Client: The target is a MaoC-like domain-containing protein from Archaea: MRYEDFKIGYKGEFSMTITEEKNKQFGDLVGDHNPVHFDEKRMKKSIFGRRATNGFLTESIIGSTLVKMFTSEDSIVIALKKEIKLMAPVFIGDTITATVTVKGTYPEKQRLLCDAIVKKQDAAEVVKAEFLVKILEV

The starting antibody Fv, numbered sequentially along each chain, is: VH: EVQLVESGGGLVQPGGSLRLSCAASGFDITEFWMHWVRQAPGKGLEWVAAIYADDGDTYYADSVKGRFTISADTSKNTAYLQMNSLRAEDTAVYYCSRSGDPQALAVWGQGTLVTVSS VL: DIQMTQSPSSLSASVGDRVTITCRASQDILFFLAWYQQKPGKAPKLLIYSASSLQSGVPSRFSGSRSGTDFTLTISSLQPEDFATYYCQQGYSFRITFGQGTKVEIK

The predicted pose of the binder on its target:
């Protein structure tokens, strides 16, 4: 697909189940060992009641969705700007699904404005986002 | 099965004392915040007190602070509310509850009625 | 303490109607907001936690949402068993507080 094929309303999705292993791997990978994500005993007493997973991990699947939608033999997608709102916590064992929708086009610079929403298995909204992306034709 | 059962309610005169019990089964109270919430007849819910049974850390509503004491006996898996210097405005159904995720109250008992009247 | 202002105080609706109840916090409480259903003579029942997460065993016609300090409980298609009083509750502080309640009457 090429830039002109990505119309307003074009949509994609990607799902991931957050496991204990993914939580650990993400923290190790990026050096984020915040007790909020790792210290079960401390978090049990806190207002959270248990460990919350890393919001950066949760939002990361929007990137996976963008690649699935826009990257092909003919095109590469790159993100230029994002605005992220973390709406609710995600816990180990949750399955999250990102849905990305093209809401605007800027043909002069071959850019797209995308809305993204991430939901849990119970349809709870956990991330709302807006992405400005560029399509590089190859 | 996770269950909470309150007991110890009754009729008491102003200035009197009463001790409520909350027996827990199906879980270990040391892993949770335990709460007392009351509801006066025809009124809404009012939080009273909380305890983290593992370390005994507590919080109280201003309306009961200094008069009520929340406690726990972990060997009996039971929380208590000692109510002293009772007033007419303390008349309510008293519920015991356990926190869930986050500080939402996921498990409730059936309640016990306390009536403070001359 | 954090005040929770709930509205309306009561409403009447028919089976099948979409019902919306709102709750406003006196300060930012992030997502630490729960919704409860209470029937006469019964203990409250948790419906929604973390503003939008559905408690296990609760029908999918119930949903919660957040916009800043404004929170909404929605019943998408009201059923006869939904006649009850509904409360919001903040959990941002260990000194938790409840809204005043909304009585839902089935017409």

Consultant: Every structure and outcome here is a computed prediction, not a laboratory measurement.

Client: What do light F32G, S50P and S53D do?

Consultant: They are predicted to diminish binding sharply. Phe32 rests against target Ile47 and Phe48, Ser50 touches target Pro89, and Ser53 hydrogen-bonds to target Lys120. The mutant has no reliable pose, so lost hydrophobic contact is only one possible cause.

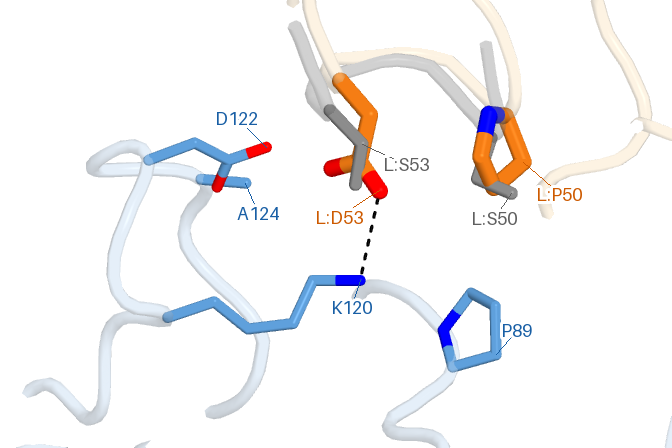
Light S53D and S50P near target Pro89, Lys120 and Asp122, with old side chains gray, new ones orange and target residues blue. Dashes in these pictures mark polar contacts in a single prediction; a bond that most other predictions lack is treated as absent in the text.

Client: And heavy W33H and Y52M with light S50N?

Consultant: This combination is expected to reduce affinity greatly. Heavy Trp33 and Tyr52 both lie against target Lys45, and Trp33 hydrogen-bonds to its backbone. The replacements may cradle lysine poorly, but the pose is uncertain, and light Ser50 beside target Pro89 changes too.

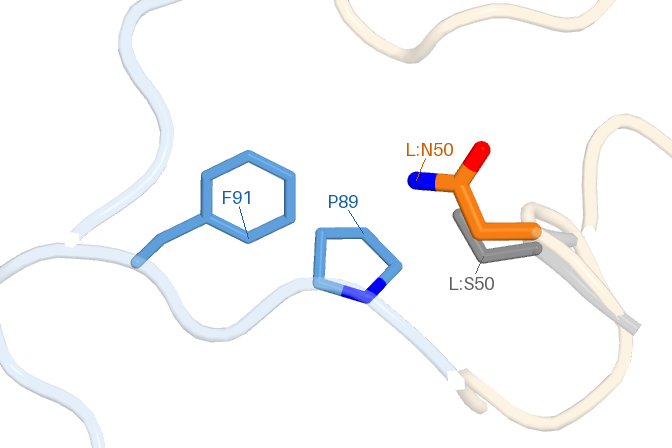
Light S50N near target Pro89 and Phe91.

Client: What about heavy Y52S alone?

Consultant: That edit is predicted to diminish binding severely. No dependable pose emerges, but serine presumably cannot replace the broad ring supporting target Lys45's long side chain.

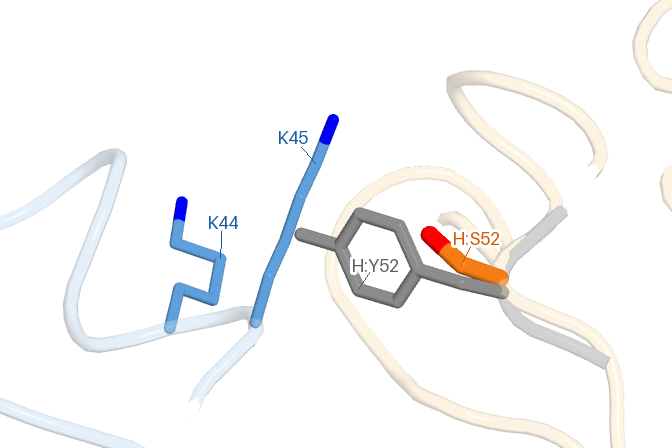
Heavy Y52S near target Lys44 and Lys45.

Client: How do heavy E31D and light S53G and F94H fare?

Consultant: They are expected to enhance affinity, and this becomes the working design. Heavy Asp31 keeps the salt bridge to target Lys44 and adds packing, while light His94 still contacts target Ser46 and Ile47.

Light Gly53 gives up the bond to target Lys120, but its neighbors form new hydrogen bonds: light Tyr49 to target Asp122, Ser52 to target Glu125's backbone, and Leu54 backbone to backbone with Asp122. Glycine may let the loop settle closer, though no edit is isolated.

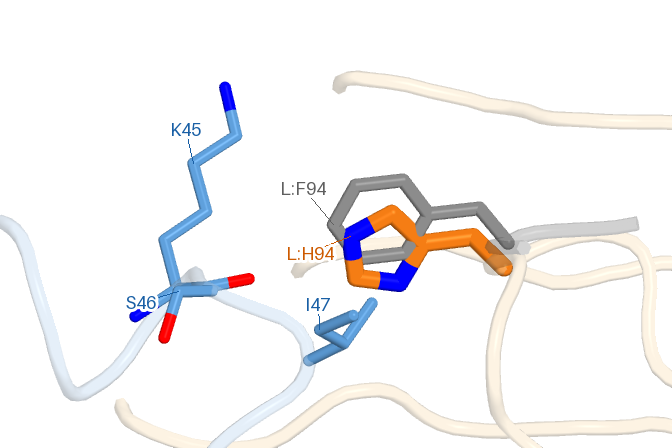
Light F94H near target Lys45, Ser46 and Ile47.

Client: Suppose we add light Y49D, G53N and Y92N?

Consultant: Those are predicted to diminish binding. Framework position 49 loses target Asp122, which an aspartate would tend to repel, and the backbone bonds from light Ser52 and Leu54 disappear. Positions 53 and 92 still only graze the target.

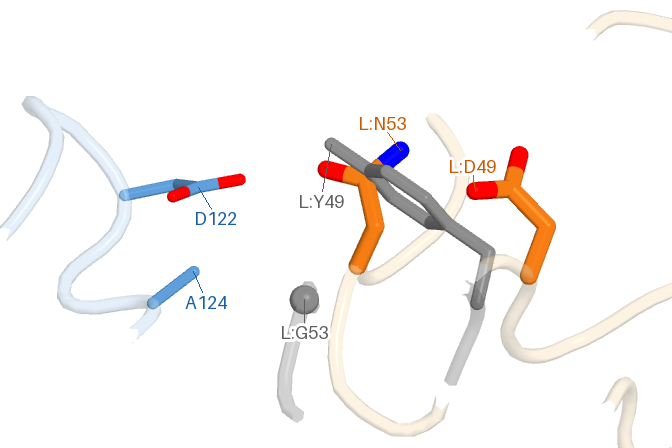
Light G53N and Y49D near target Asp122 and Ala124.

Client: Heavy D101G with light S52D, G53F and L54F?

Consultant: Expect greatly reduced affinity, with no trustworthy pose. Glycine cannot keep heavy Asp101's salt bridge to target Arg50. The light edits also put acid and bulk beside target Asp122 and Glu125, possibly disturbing the backbone bonds there.

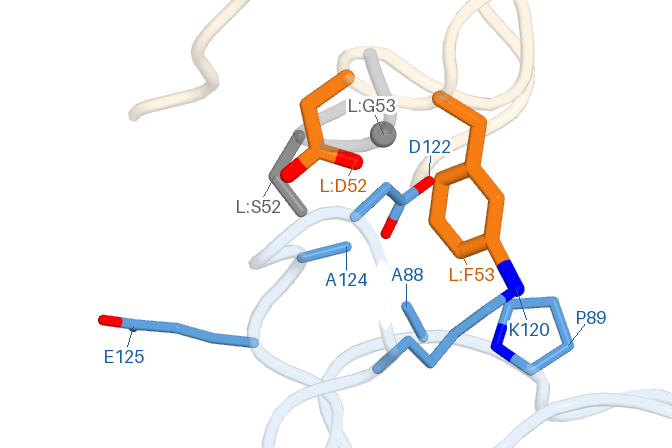
Light G53F and S52D near target Lys120, Asp122 and Glu125.

Client: And heavy Y52W, D101H and Q103S with light G53Y?

Consultant: The mutant is predicted to diminish binding markedly. Heavy Trp52 and Ser103 retain their partners, and light Tyr53 gains contacts with target Ala88, Pro89, Lys120 and Ala124. However, heavy His101 trades the Arg50 salt bridge for a bond to target Gly49's backbone, and the light chain's hydrogen bonds to target Asp122 and Glu125 vanish. Those losses apparently outweigh the additions.

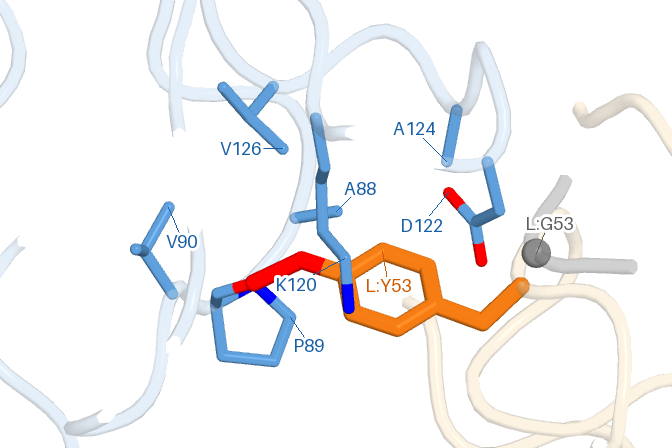
Light G53Y near target Ala88, Pro89, Lys120 and Ala124.

Client: What about heavy D101Y with light F32Y and G53I?

Consultant: A steep reduction in affinity is expected. The charge facing target Arg50 goes again, a hydroxyl arrives beside hydrophobic target Ile47 and Phe48, and a branched residue replaces glycine. Without a credible pose, the cause stays open.

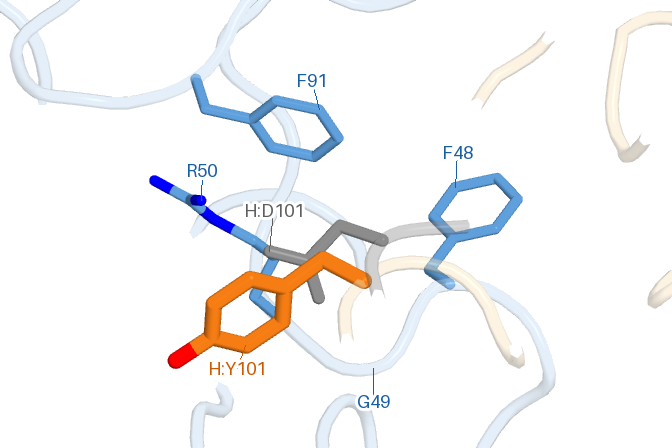
Heavy D101Y near target Phe48, Arg50 and Phe91.

Client: Heavy P102V by itself?

Consultant: It is predicted to boost binding and joins the working design. Proline packs against target Phe48, whereas valine makes a backbone-to-backbone hydrogen bond with it. Proline lacks an amide hydrogen, so supplying one plausibly explains the gain. Heavy Asp101 loses some packing on target Arg50 but keeps the salt bridge.

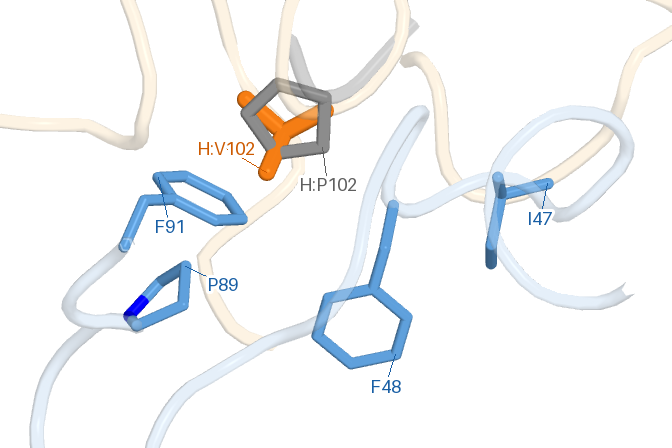
Heavy P102V near target Ile47, Phe48 and Pro89.

Client: Then heavy D31E and V102G with light G53S?

Consultant: Together they are expected to reduce affinity. Heavy Gly102 keeps the backbone bond, but Glu31 loses packing on target Lys44. Light Ser53 regains target Lys120 while light Tyr49 loses target Asp122. Both reversions restore starting contacts, although valine's missing side chain could also matter.

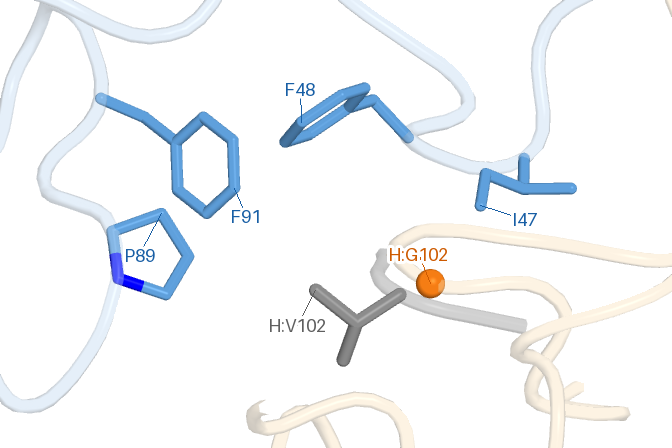
Heavy V102G near target Ile47, Phe48 and Pro89.

Client: How about heavy D31N with light F31L and Y49G?

Consultant: Diminished binding is predicted. Neutral heavy Asn31 forfeits the salt bridge to target Lys44, and light Gly49 cannot reach target Asp122. Light Leu31 holds target Ala88 and Pro89 but lets go of Phe48.

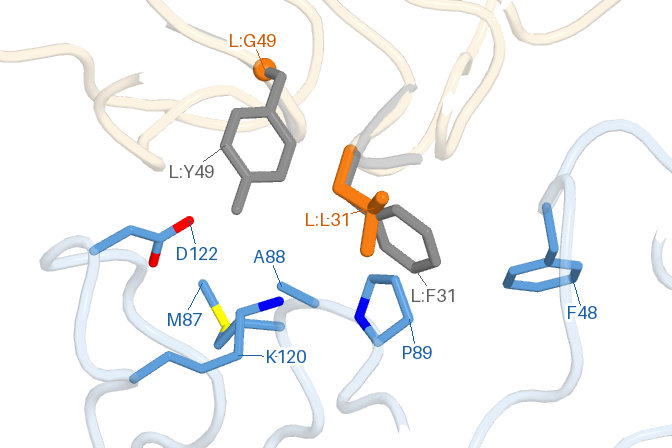
Light F31L and Y49G near target Phe48, Pro89 and Asp122.

Client: Heavy Q103W with light Y49N, S52I and L54Y?

Consultant: These are expected to reduce affinity substantially. Heavy Trp103 preserves the contacts with target Ile47. Light Ile52 and Tyr54 swap backbone bonds to target Glu125 and Asp122 for packing, seemingly a poor exchange, and light Asn49 loses Asp122. The salt bridge to target Lys44 also breaks.

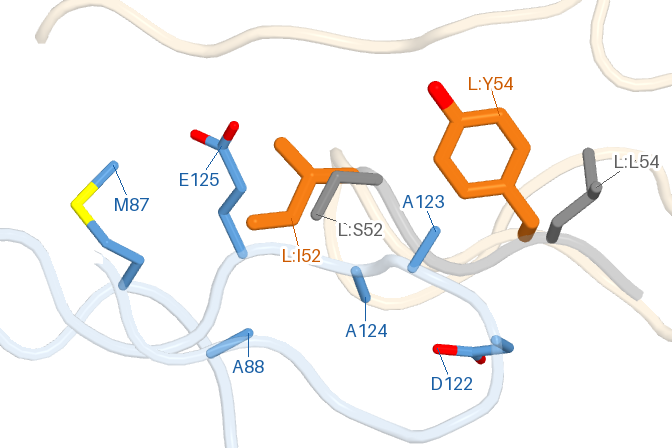
Light S52I and L54Y near target Met87, Asp122, Ala123 and Glu125.

Client: And heavy Y52R, D55S and D101E?

Consultant: They are predicted to diminish binding drastically, leaving no convincing pose. Arg52 puts positive charge beside target Lys44 and Lys45, while Ser55 removes a salt bridge to Lys45. Those changes could suffice, so Glu101's fit with target Arg50 remains unknown.

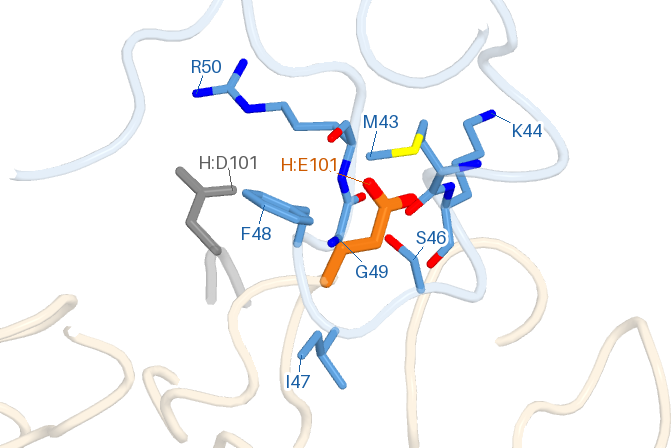
Heavy D101E, laid onto the working design's pose, near target Phe48, Gly49 and Arg50.

Client: What of heavy F32H with light F31M, S52T and Y92I?

Consultant: This set is expected to enhance affinity, so all four enter the working design. Light Thr52 keeps the bond to target Glu125's backbone and adds packing, perhaps through its methyl group. Light Tyr49 gains a hydrogen bond to target Lys120. Light Met31 retains target Ala88 and Pro89 without Phe48, light Ile92 only brushes target Ile47, and heavy His32 makes no lasting contact. Credit cannot be divided among them.

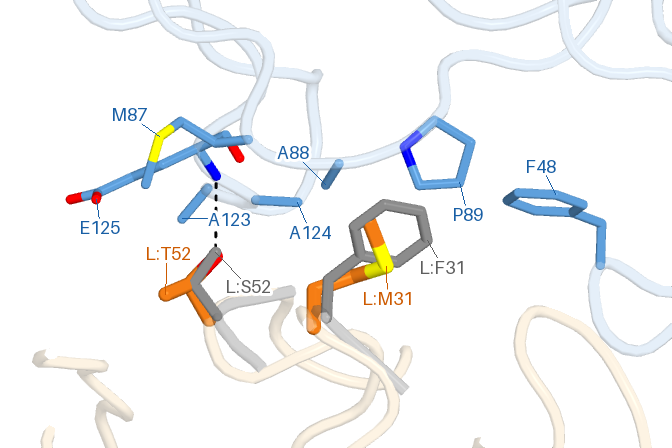
Light F31M and S52T near target Ala88, Pro89 and Glu125.

Client: Light F32W alone?

Consultant: That is predicted to diminish binding. Tryptophan keeps target Ile47 and Phe48, bonds to Ile47's backbone and reaches target Pro89, which light Met31 loses. The larger ring may crowd its neighbor, but the contacts do not clearly explain the decline.

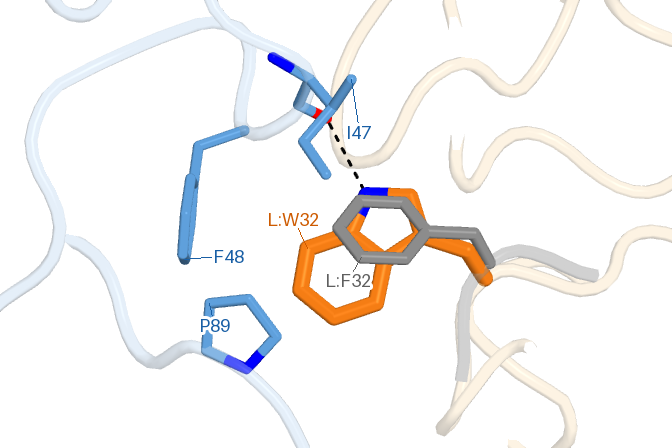
Light F32W near target Ile47, Phe48 and Pro89.

Client: And light I96L?

Consultant: Affinity is expected to stay about the same. Neither residue steadily touches the target, and the working design keeps isoleucine.

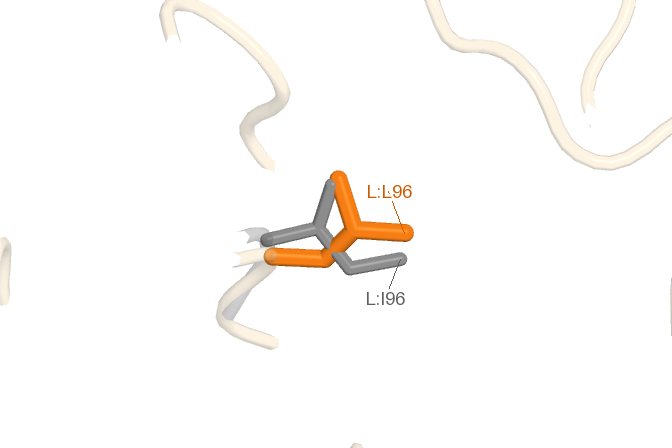
Light I96L, with no target residue close enough to draw.

Client: What about heavy D101G with light F32L and S93E?

Consultant: A large reduction in affinity is expected. Heavy Gly101 loses target Arg50 and Phe91, light Leu32 merely skims target Ile47, and light Glu93 makes no stable contact. Light Met31 also loses target Ala88 and Pro89, suggesting a broadly loosened interface.

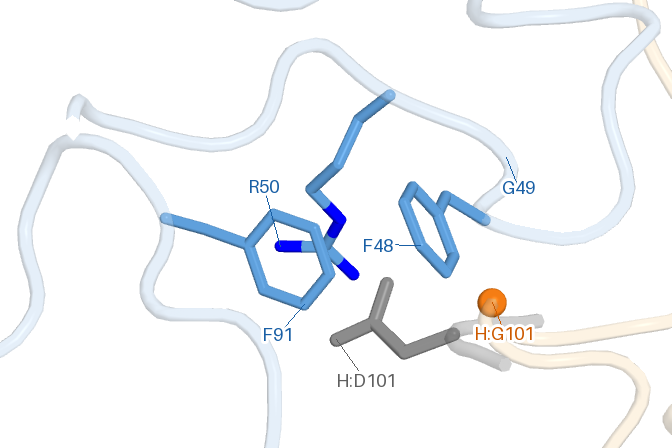
Heavy D101G near target Phe48, Arg50 and Phe91.

Client: Which design comes out best overall?

Consultant: The one carrying heavy E31D, F32H and P102V with light F31M, S52T, S53G, Y92I and F94H. It is predicted to boost binding greatly over the start, with a confidently modelled interface: VH: EVQLVESGGGLVQPGGSLRLSCAASGFDITDHWMHWVRQAPGKGLEWVAAIYADDGDTYYADSVKGRFTISADTSKNTAYLQMNSLRAEDTAVYYCSRSGDVQALAVWGQGTLVTVSS VL: DIQMTQSPSSLSASVGDRVTITCRASQDILMFLAWYQQKPGKAPKLLIYSATGLQSGVPSRFSGSRSGTDFTLTISSLQPEDFATYYCQQGISHRITFGQGTKVEIK

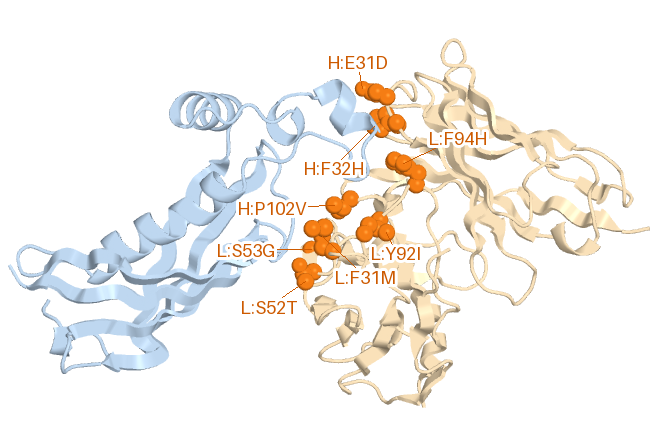
The final complex, with the target pale blue, the binder pale orange and side chains that differ from the start as orange spheres.

Client: So what does this target want?

Consultant: The predictions favor acids facing its basic residues: heavy Asp31 for Lys44, Asp55 and Asp57 for Lys45, and Asp101 for Arg50, with heavy Trp33 and Tyr52 supporting Lys45. Target Ile47 and Phe48 suit light Phe32, and Phe48 favors a backbone partner such as heavy Val102. Target Ala88 and Pro89 accept hydrophobic light Met31. Along target Lys120 to Glu125, the favored arrangement is hydrogen bonding from light Tyr49, Thr52 and Leu54's backbone, with glycine at 53.

The predictions argue against serine at heavy 52, proline at heavy 102 and tryptophan at light 32. Less certainly, because those edits come in groups, avoid removing the acids, shrinking light Tyr49 or adding bulk at light 53 and 54.